A binder for this site had to cover nonpolar side chains on a surface of β-strands and loops while accommodating the charged groups scattered among them. The target was a DUF6314 domain-containing protein from Actinomycetes, and the binder was a helical miniprotein of 84 residues. The structures and all effects on binding described here came from computational prediction, not from experiment.

Target sequence: MDDTRPGPEPTELVGRWHLERTVQDRRHGRSGTVTGTLRIEPGPDGLVWAESGLLVWQGRTVPVHRTLQVRPAGRGWEVTFEDGRPFHPWVPGTWVDHLCGADHYRGLVEVGPDRRRVDVTWVTTGPTKDDVLRTRLTRTP

Starting binder: GFFINFYFRGMPPGEAVERIEREIEELLRELRRNPRVSKADVVEVIEDYYFLFSLEYGERDPEETLRAERRLERIIERAYRRLR

This is the structural model for those sequences.
């Protein structure tokens, strides 16, 4: 297939992924890393995006999880929280915004041309928050 | 260092604040009883709980999360006063 096909559909990402994430708390100058897995699988309302891992934070190990959904919306897709409330549109390559109270979440999803690497960046700013999450996803067999 | 001893998945933010409160009370008891525990150790863990709470819940329902976050801030403020 040549380069004229549409941009990455989330269904192209179904499968299992190794997850590596850096977590930077810029407000307090602290950081940590997450190592884990991501599973993208069909579910009742679209795709289930299920992260599971271990955060190493200030010498401590903390189990962490997050489940999102990626659902059809109009002619495209949207990302929702587990309960279906909207989070952001699925528009790889384009920064998206999500407001939660006084906090501003700015995200970017970048999908590699062979669909074997996904990079996700989230920047959060607010009265008590200033953090950056950078996630690298690579396919696992 | 201290270990963060609990897991947020599936927990409403109000319940998470209650568990953090219990952990903070235990930290304060350990400070009184254990000479290897410093005030700086306790402050560090309290700040970590606040950050981890925000990381887990901060993007969700603003009203419920804001209410729980304000309660957590009050708990932390009381803890800091007791650390004098």
């Amino acid at each position: 297939m040549d380069d004229t096909r549409p941009g990455p559909e989330p269904t192209e990402l179904v499968g299992r992924w190794h997850l590596e994430r850096t977590v930077q708390d810029r407000r307090h100058g602290r950081s940590g890393t997450v190592t884990g897995t991501l599973r993208i699988e069909p579910g009742p309302d679209g795709l289930v995006w299920a992260e599971s891992g271990l955060l190493v934070w200030q010498g401590r190990t903390v189990p962490v999880h997050r489940t999102l959904q990626v659902r059809p919306a109009g002619r495209g897709w949207e990302v929702t929280f587990e309960d279906g409330r909207p989070f952001h549109p699925w528009v790889p390559g384009t920064w998206v915004d999500h407001l939660c109270g006084a906090d501003h979440y700015r995200g970017l999803v970048e999908v590699g041309p062979d669909r074997r690497r996904v990079d996700v960046t989230w920047v959060t700013t607010g009265p008590t928050k200033d953090d950056v999450l950078r996630t690298r996803l690579t396919r696992t067999p | 260092g201290f270990f963060i001893n609990f897991y947020f998945r599936g927990m409403p933010p109000g319940e998470a604040v209650e568990r953090i409160e219990r952990e903070i009370e235990e930290l304060l008891r350990e400070l009184r009883r254990n000479p290897r525990v410093s005030k700086a150790d306790v402050v560090e863990v309290i700040e970590d709980y606040y950050f981890l709470f925000s990381l887990e819940y901060g993007e969700r329902d603003p009203e419920e999360t804001l209410r729980a976050e304000r309660r957590l801030e009050r708990i932390i403020e009381r803890a800091y006063r007791r650390l004098r």

The first mutant changed the binder's arginine 60 to methionine and glutamate 69 to aspartate. Arg60 had grazed the target's Arg85 and Cys100, while Glu69 lay near the like-charged target Asp103. The pair was predicted to impair binding. No reliable pose emerged, and neither mutation could be blamed alone.

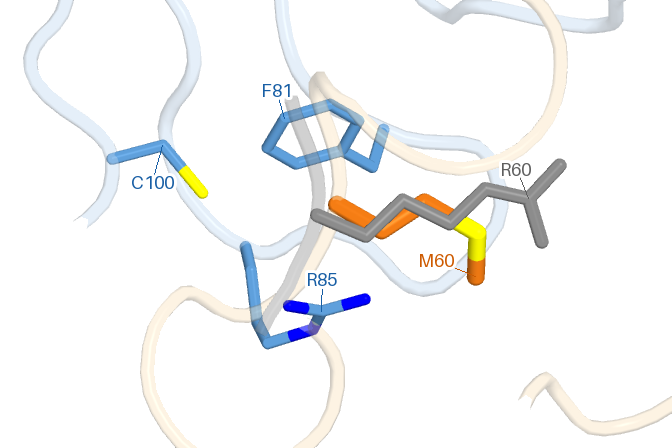
Arginine 60 to methionine near target Phe81, Arg85 and Cys100, with the old side chain gray, the new one orange and target residues blue. In every panel, a dashed line is a polar contact in that particular model; the description keeps to bonds found in a majority of the models.

Changing the same lightly engaged arginine 60 to glutamate left predicted binding about the same. Glu60 packed against the target's Phe81 and formed a salt bridge with its Arg85, but this charge pairing brought no evident gain.

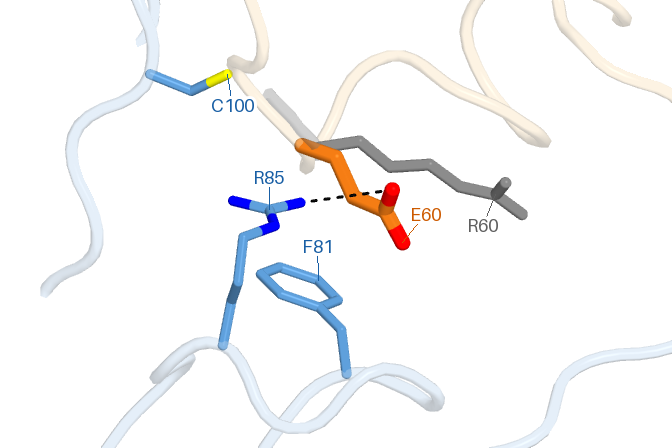
Arginine 60 to glutamate, with target Phe81, Arg85 and Cys100.

In the binder's second helix, glutamate 44, which skimmed the target's Arg30, became glutamine. The mutant was expected to bind about as well as the start. Gln44 only brushed target Gln58 and Arg60, suggesting a peripheral position.

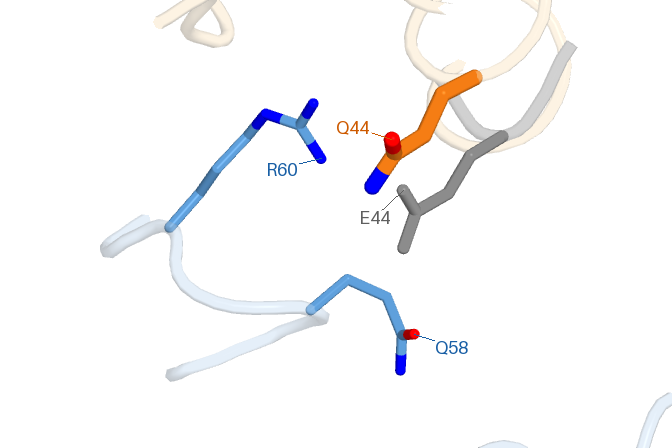
Glutamate 44 to glutamine, with target Gln58 and Arg60.

Mutating phenylalanine 2 to lysine replaced a loop residue in faint contact with the target's Arg60. Predicted binding hardly moved. The lysine found no lasting partner, and the ring had probably contributed little.

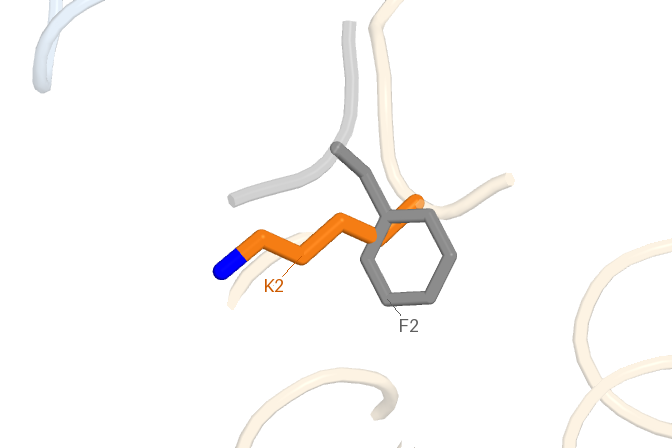
Phenylalanine 2 to lysine, with the old binder overlaid on the new pose and no target residue close enough to draw.

The binder's leucine 55, a second-helix residue resting on target Val23 and Leu133, was changed to asparagine. This mutant was a far poorer predicted binder and had no dependable pose. A shorter, polar amide presumably could not cover two aliphatic side chains or repay the cost of shedding its water.

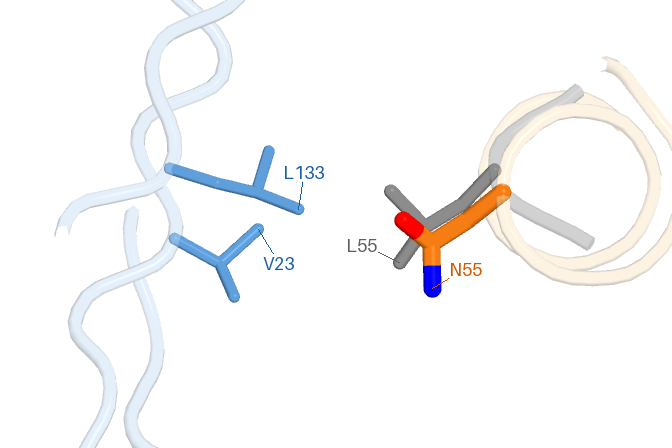
Leucine 55 to asparagine, with target Val23 and Leu133.

Valine 45 to glutamine altered a residue of the same helix that scarcely reached the target's Arg60. The predicted effect on binding was negligible. Gln45 hydrogen-bonded to that arginine, perhaps merely replacing bonds to water.

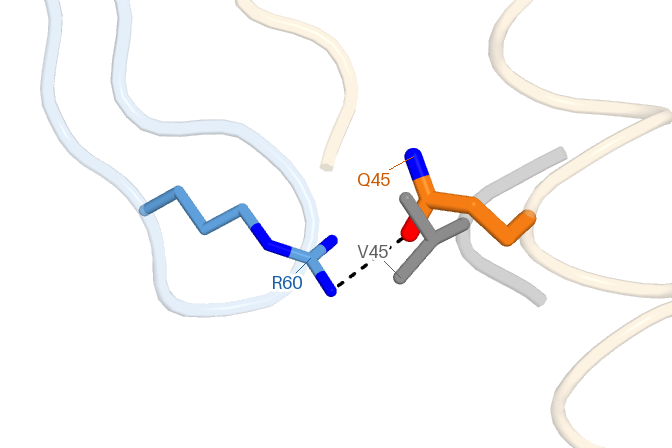
Valine 45 to glutamine, with target Arg60.

Isoleucine 4, in a binder loop lying against target Arg60 and Val62, was mutated to tyrosine. Binding was expected to stay much as it was. Tyr4 kept only a glancing contact with Val62, so the original side-chain packing appeared dispensable.

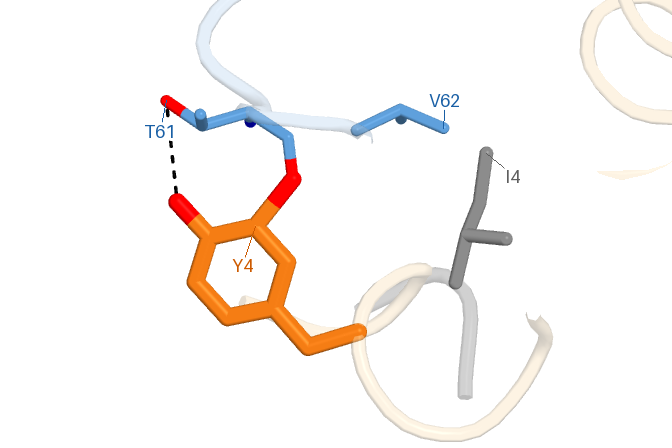
Isoleucine 4 to tyrosine, with target Thr61 and Val62 and the old binder overlaid on the new pose.

Glutamate 47 to lysine reversed a second-helix charge at the fringe of the target's Arg30. The mutant was neither a better nor a poorer predicted binder. Lys47 leaned on target His28, and the binder's Glu44 paired with Arg30, possibly in compensation. None of the mutations up to this point was kept.

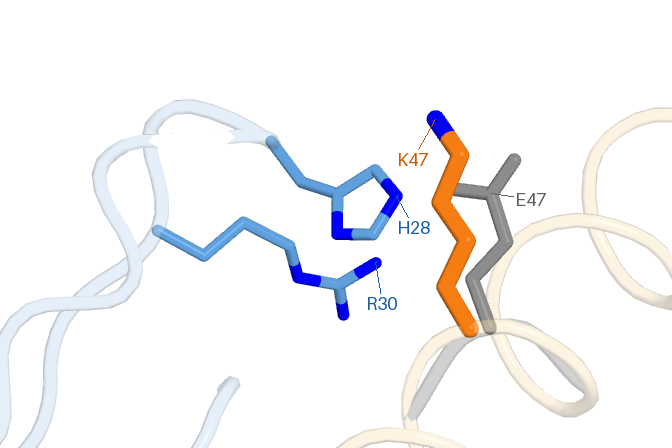
Glutamate 47 to lysine, with target His28 and Arg30.

The binder's glutamate 59, in the loop after the second helix, became methionine. It had formed a salt bridge with target Arg66, packed against Phe81, Phe87 and Tyr105, and made backbone hydrogen bonds to His98 and Tyr105. The mutation was predicted to improve binding and gave the best design so far. Met59 gave up the salt bridge but kept the three rings and reached the target's Trp122. A flexible thioether probably suited this aromatic pocket better than a carboxylate, which is costly to bury.

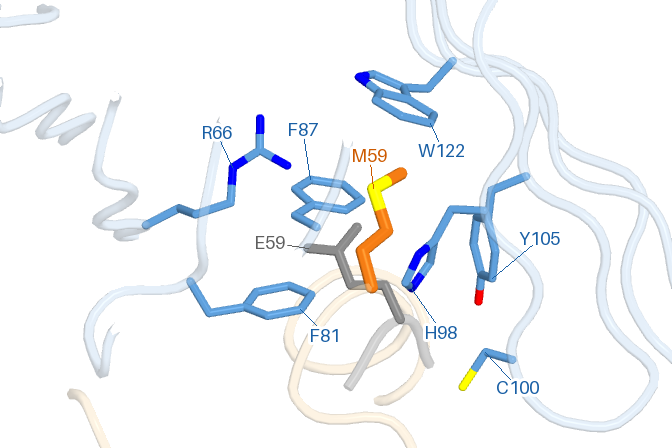
Glutamate 59 to methionine, with target Arg66, Phe81, Phe87, His98, Cys100, Tyr105 and Trp122.

On that background, tyrosine 7, a loop residue against the target's Pro63, was enlarged to tryptophan. Predicted binding was essentially unchanged, and tyrosine stayed. The indole covered target Val62 as well as Pro63, without apparent benefit.

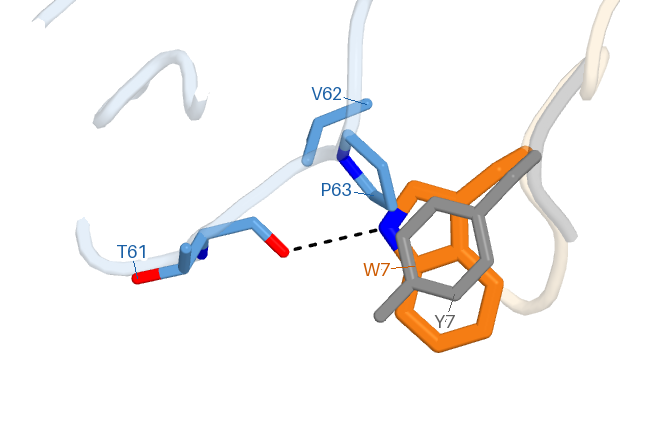
Tyrosine 7 to tryptophan, with target Thr61, Val62 and Pro63.

Proline 62 to arginine changed a binder loop residue that had only grazed the target's Cys100. The mutant was expected to be a stronger binder and became the best design so far. Arg62 packed against target Arg85, as arginines can despite their like charges. Elsewhere, the binder's Arg9 regained contact with target His65 and several backbone hydrogen bonds shifted, so the gain might also have reflected a resettled interface.

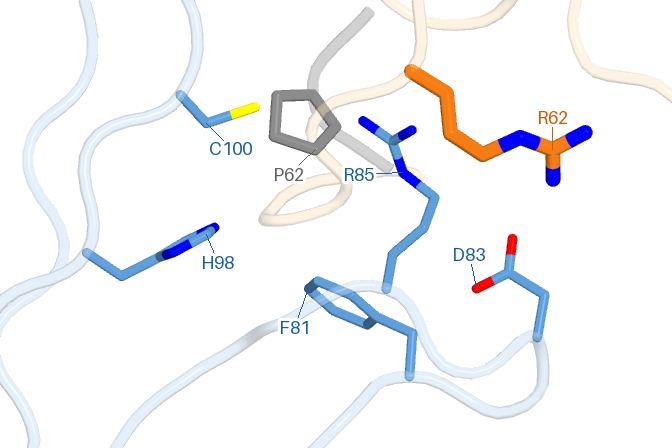
Proline 62 to arginine, with target Phe81, Asp83, Arg85, His98 and Cys100.

With Met59 and Arg62 in place, serine 54 was changed to aspartate and aspartate 61 to alanine. The serine had brushed the target's Lys129, and the aspartate had rested on its Cys100. Together they were predicted to impair binding severely and were dropped. Ala61 still met Cys100, while Asp54 paired with Lys129 but approached target Asp103 and Asp131. Repulsion was a plausible cause, although the mutations were not separated.

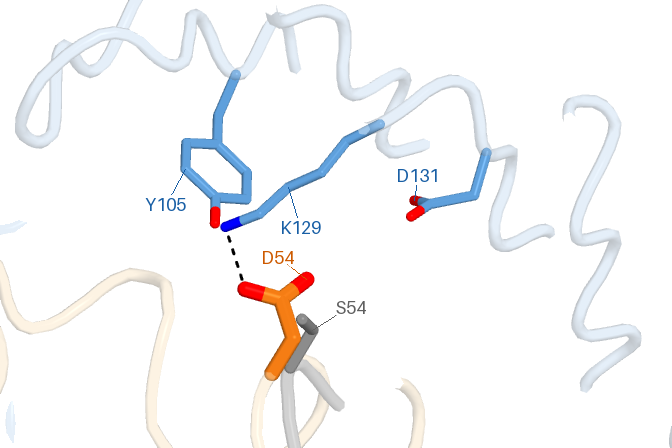
Serine 54 to aspartate, with target Tyr105, Lys129 and Asp131.

Another mutant combined arginine 9 to tyrosine with aspartate 48 to glutamate. Arg9 had packed and hydrogen-bonded with the target's His65, while Asp48 held target Arg30 by a salt bridge and Trp57 by a hydrogen bond. The result was a poorer predicted binder and was set aside. Tyr9 retained only the packing, and Glu48 lost both partners and lay against target Gln58. The extra methylene may have misplaced the carboxylate, though the tyrosine could have contributed.

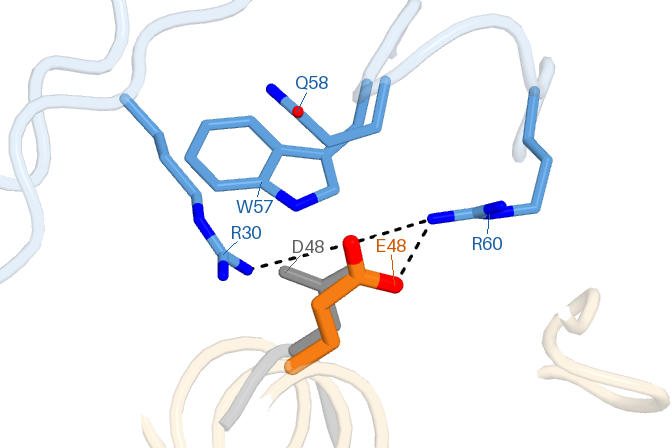
Aspartate 48 to glutamate, with target Arg30, Trp57, Gln58 and Arg60.

Glutamate 47 to valine was paired with phenylalanine 51 to tryptophan. In the best design so far, Glu47 touched the target's His28 and formed a salt bridge with its Arg30, and Phe51 sat among target Val23, Asp25, Trp57 and Asp131. A much weaker binder was expected. Val47 touched both of its old neighbors without the charge pairing, Trp51 lost Asp131, and the binder's Leu55 left target Leu133, suggesting a disturbed helix fit.

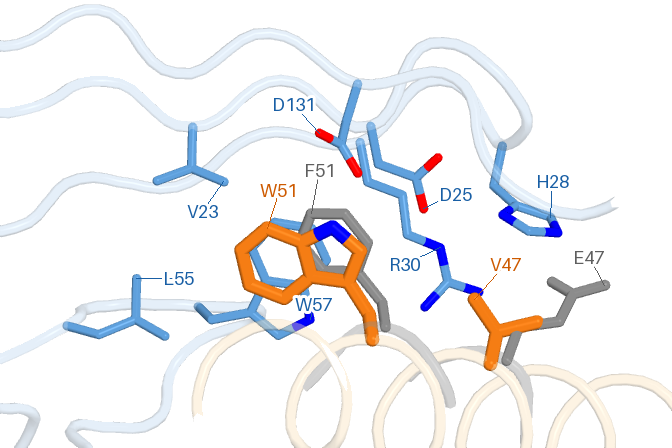
Phenylalanine 51 to tryptophan and glutamate 47 to valine, with target Val23, Asp25, His28, Arg30, Leu55, Trp57 and Asp131.

Phenylalanine 51 to tryptophan was then tried alone, among the same four target residues. It too was predicted to impair binding greatly, so the valine was not needed for a large loss. The indole again missed Asp131 and was probably too bulky to seat as the phenyl ring had. Neither tryptophan mutant was kept.

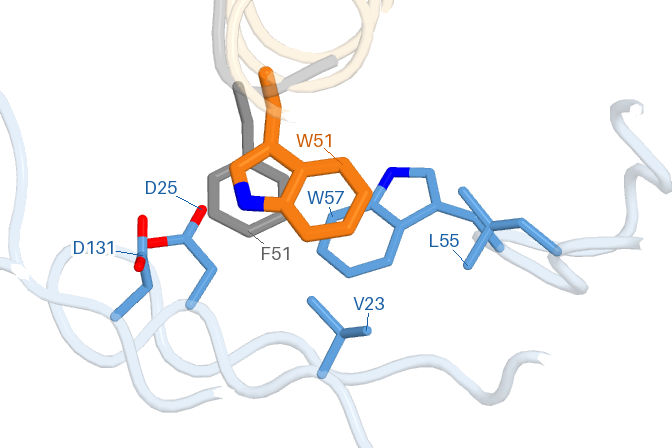
Phenylalanine 51 to tryptophan, with target Val23, Asp25, Leu55, Trp57 and Asp131.

Serine 54, just touching the target's Lys129, became arginine, while methionine 59, in the aromatic pocket, reverted to glutamate. This was a far poorer predicted binder and was discarded. Glu59 recovered the salt bridge to target Arg66 but lost Trp122, and Arg54 pressed against the like-charged Lys129. The reversion probably explained part of the loss, with the share due to Arg54 unresolved.

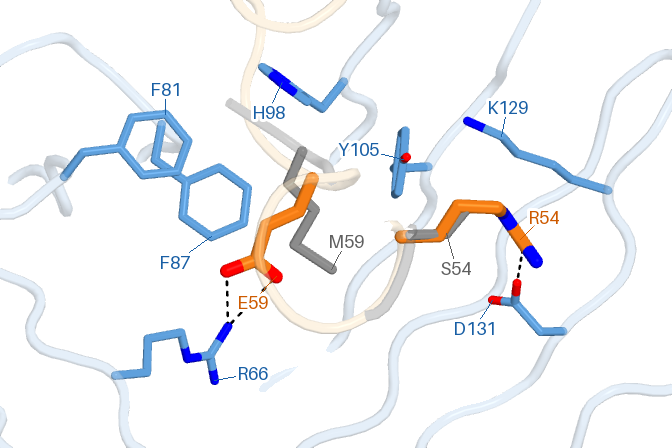
Methionine 59 to glutamate and serine 54 to arginine, with target Arg66, Phe81, Phe87, His98, Tyr105, Lys129 and Asp131.

Phenylalanine 51 to tyrosine added one hydroxyl to the ring lodged among target Val23, Asp25, Trp57 and Asp131. The mutant was expected to be a much weaker binder, and phenylalanine stayed. Tyr51 kept all four contacts and even hydrogen-bonded to Asp131, so the local contacts did not explain the loss. As with tryptophan, the site may have had no room for a larger, more polar ring.

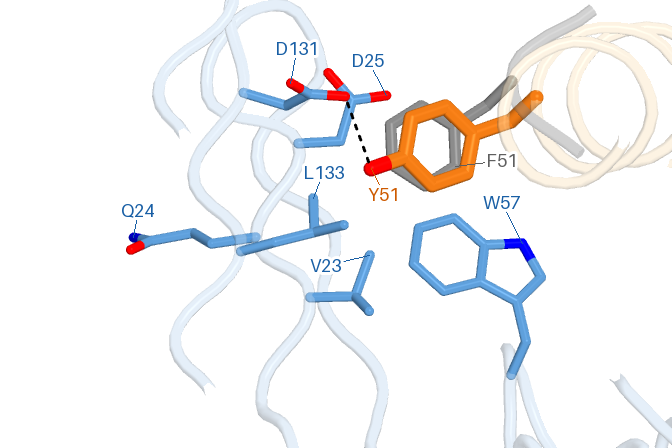
Phenylalanine 51 to tyrosine, with target Val23, Gln24, Asp25, Trp57, Asp131 and Leu133.

Arginine 9 to aspartate was combined with glutamate 73 to isoleucine. Arg9 had packed and hydrogen-bonded with the target's His65, whereas Glu73, in the third helix, skimmed its Thr128. The pair was predicted to improve binding and was retained. Asp9 had no persistent target contact and Ile73 still only skimmed Thr128, leaving the gain unexplained and attributable to neither alone.

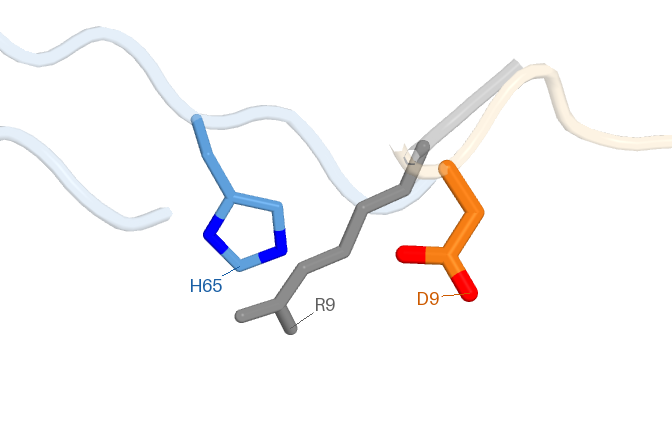
Arginine 9 to aspartate, with target His65.

That mutant was the best overall, carrying Asp9, Met59, Arg62 and Ile73. It was a far better predicted binder than the start, with a confidently modelled interface.

Final binder: GFFINFYFDGMPPGEAVERIEREIEELLRELRRNPRVSKADVVEVIEDYYFLFSLEYGMRDREETLRAERRLIRIIERAYRRLR

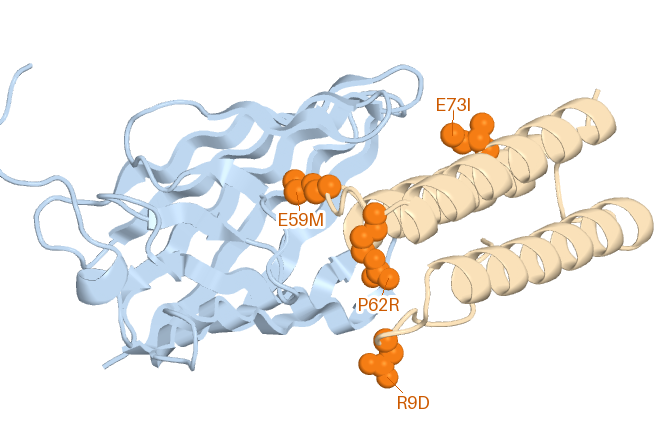
The final complex, with the target pale blue, the binder pale orange and side chains that differ from the start as orange spheres.

The predictions favored an interface carried by three nonpolar binder residues: phenylalanine at 51 against target Val23 and Trp57, leucine at 55 over Val23 and Leu133, and methionine at 59 among Phe81, Phe87, Tyr105 and Trp122. Around them, they favored arginine over proline at binder position 62. On the less certain evidence of paired mutations, they also favored aspartate at 48, facing target Arg30 and Trp57, and a small neutral residue at 54, beside target Lys129.

The changes to avoid were a larger ring at 51, a polar amide at 55, a carboxylate at 59 and possibly either charge at 54. Binder positions 2, 4, 7, 44, 45 and 47 tolerated the single mutations tried, and an added hydrogen bond or salt bridge was no assurance of stronger predicted binding.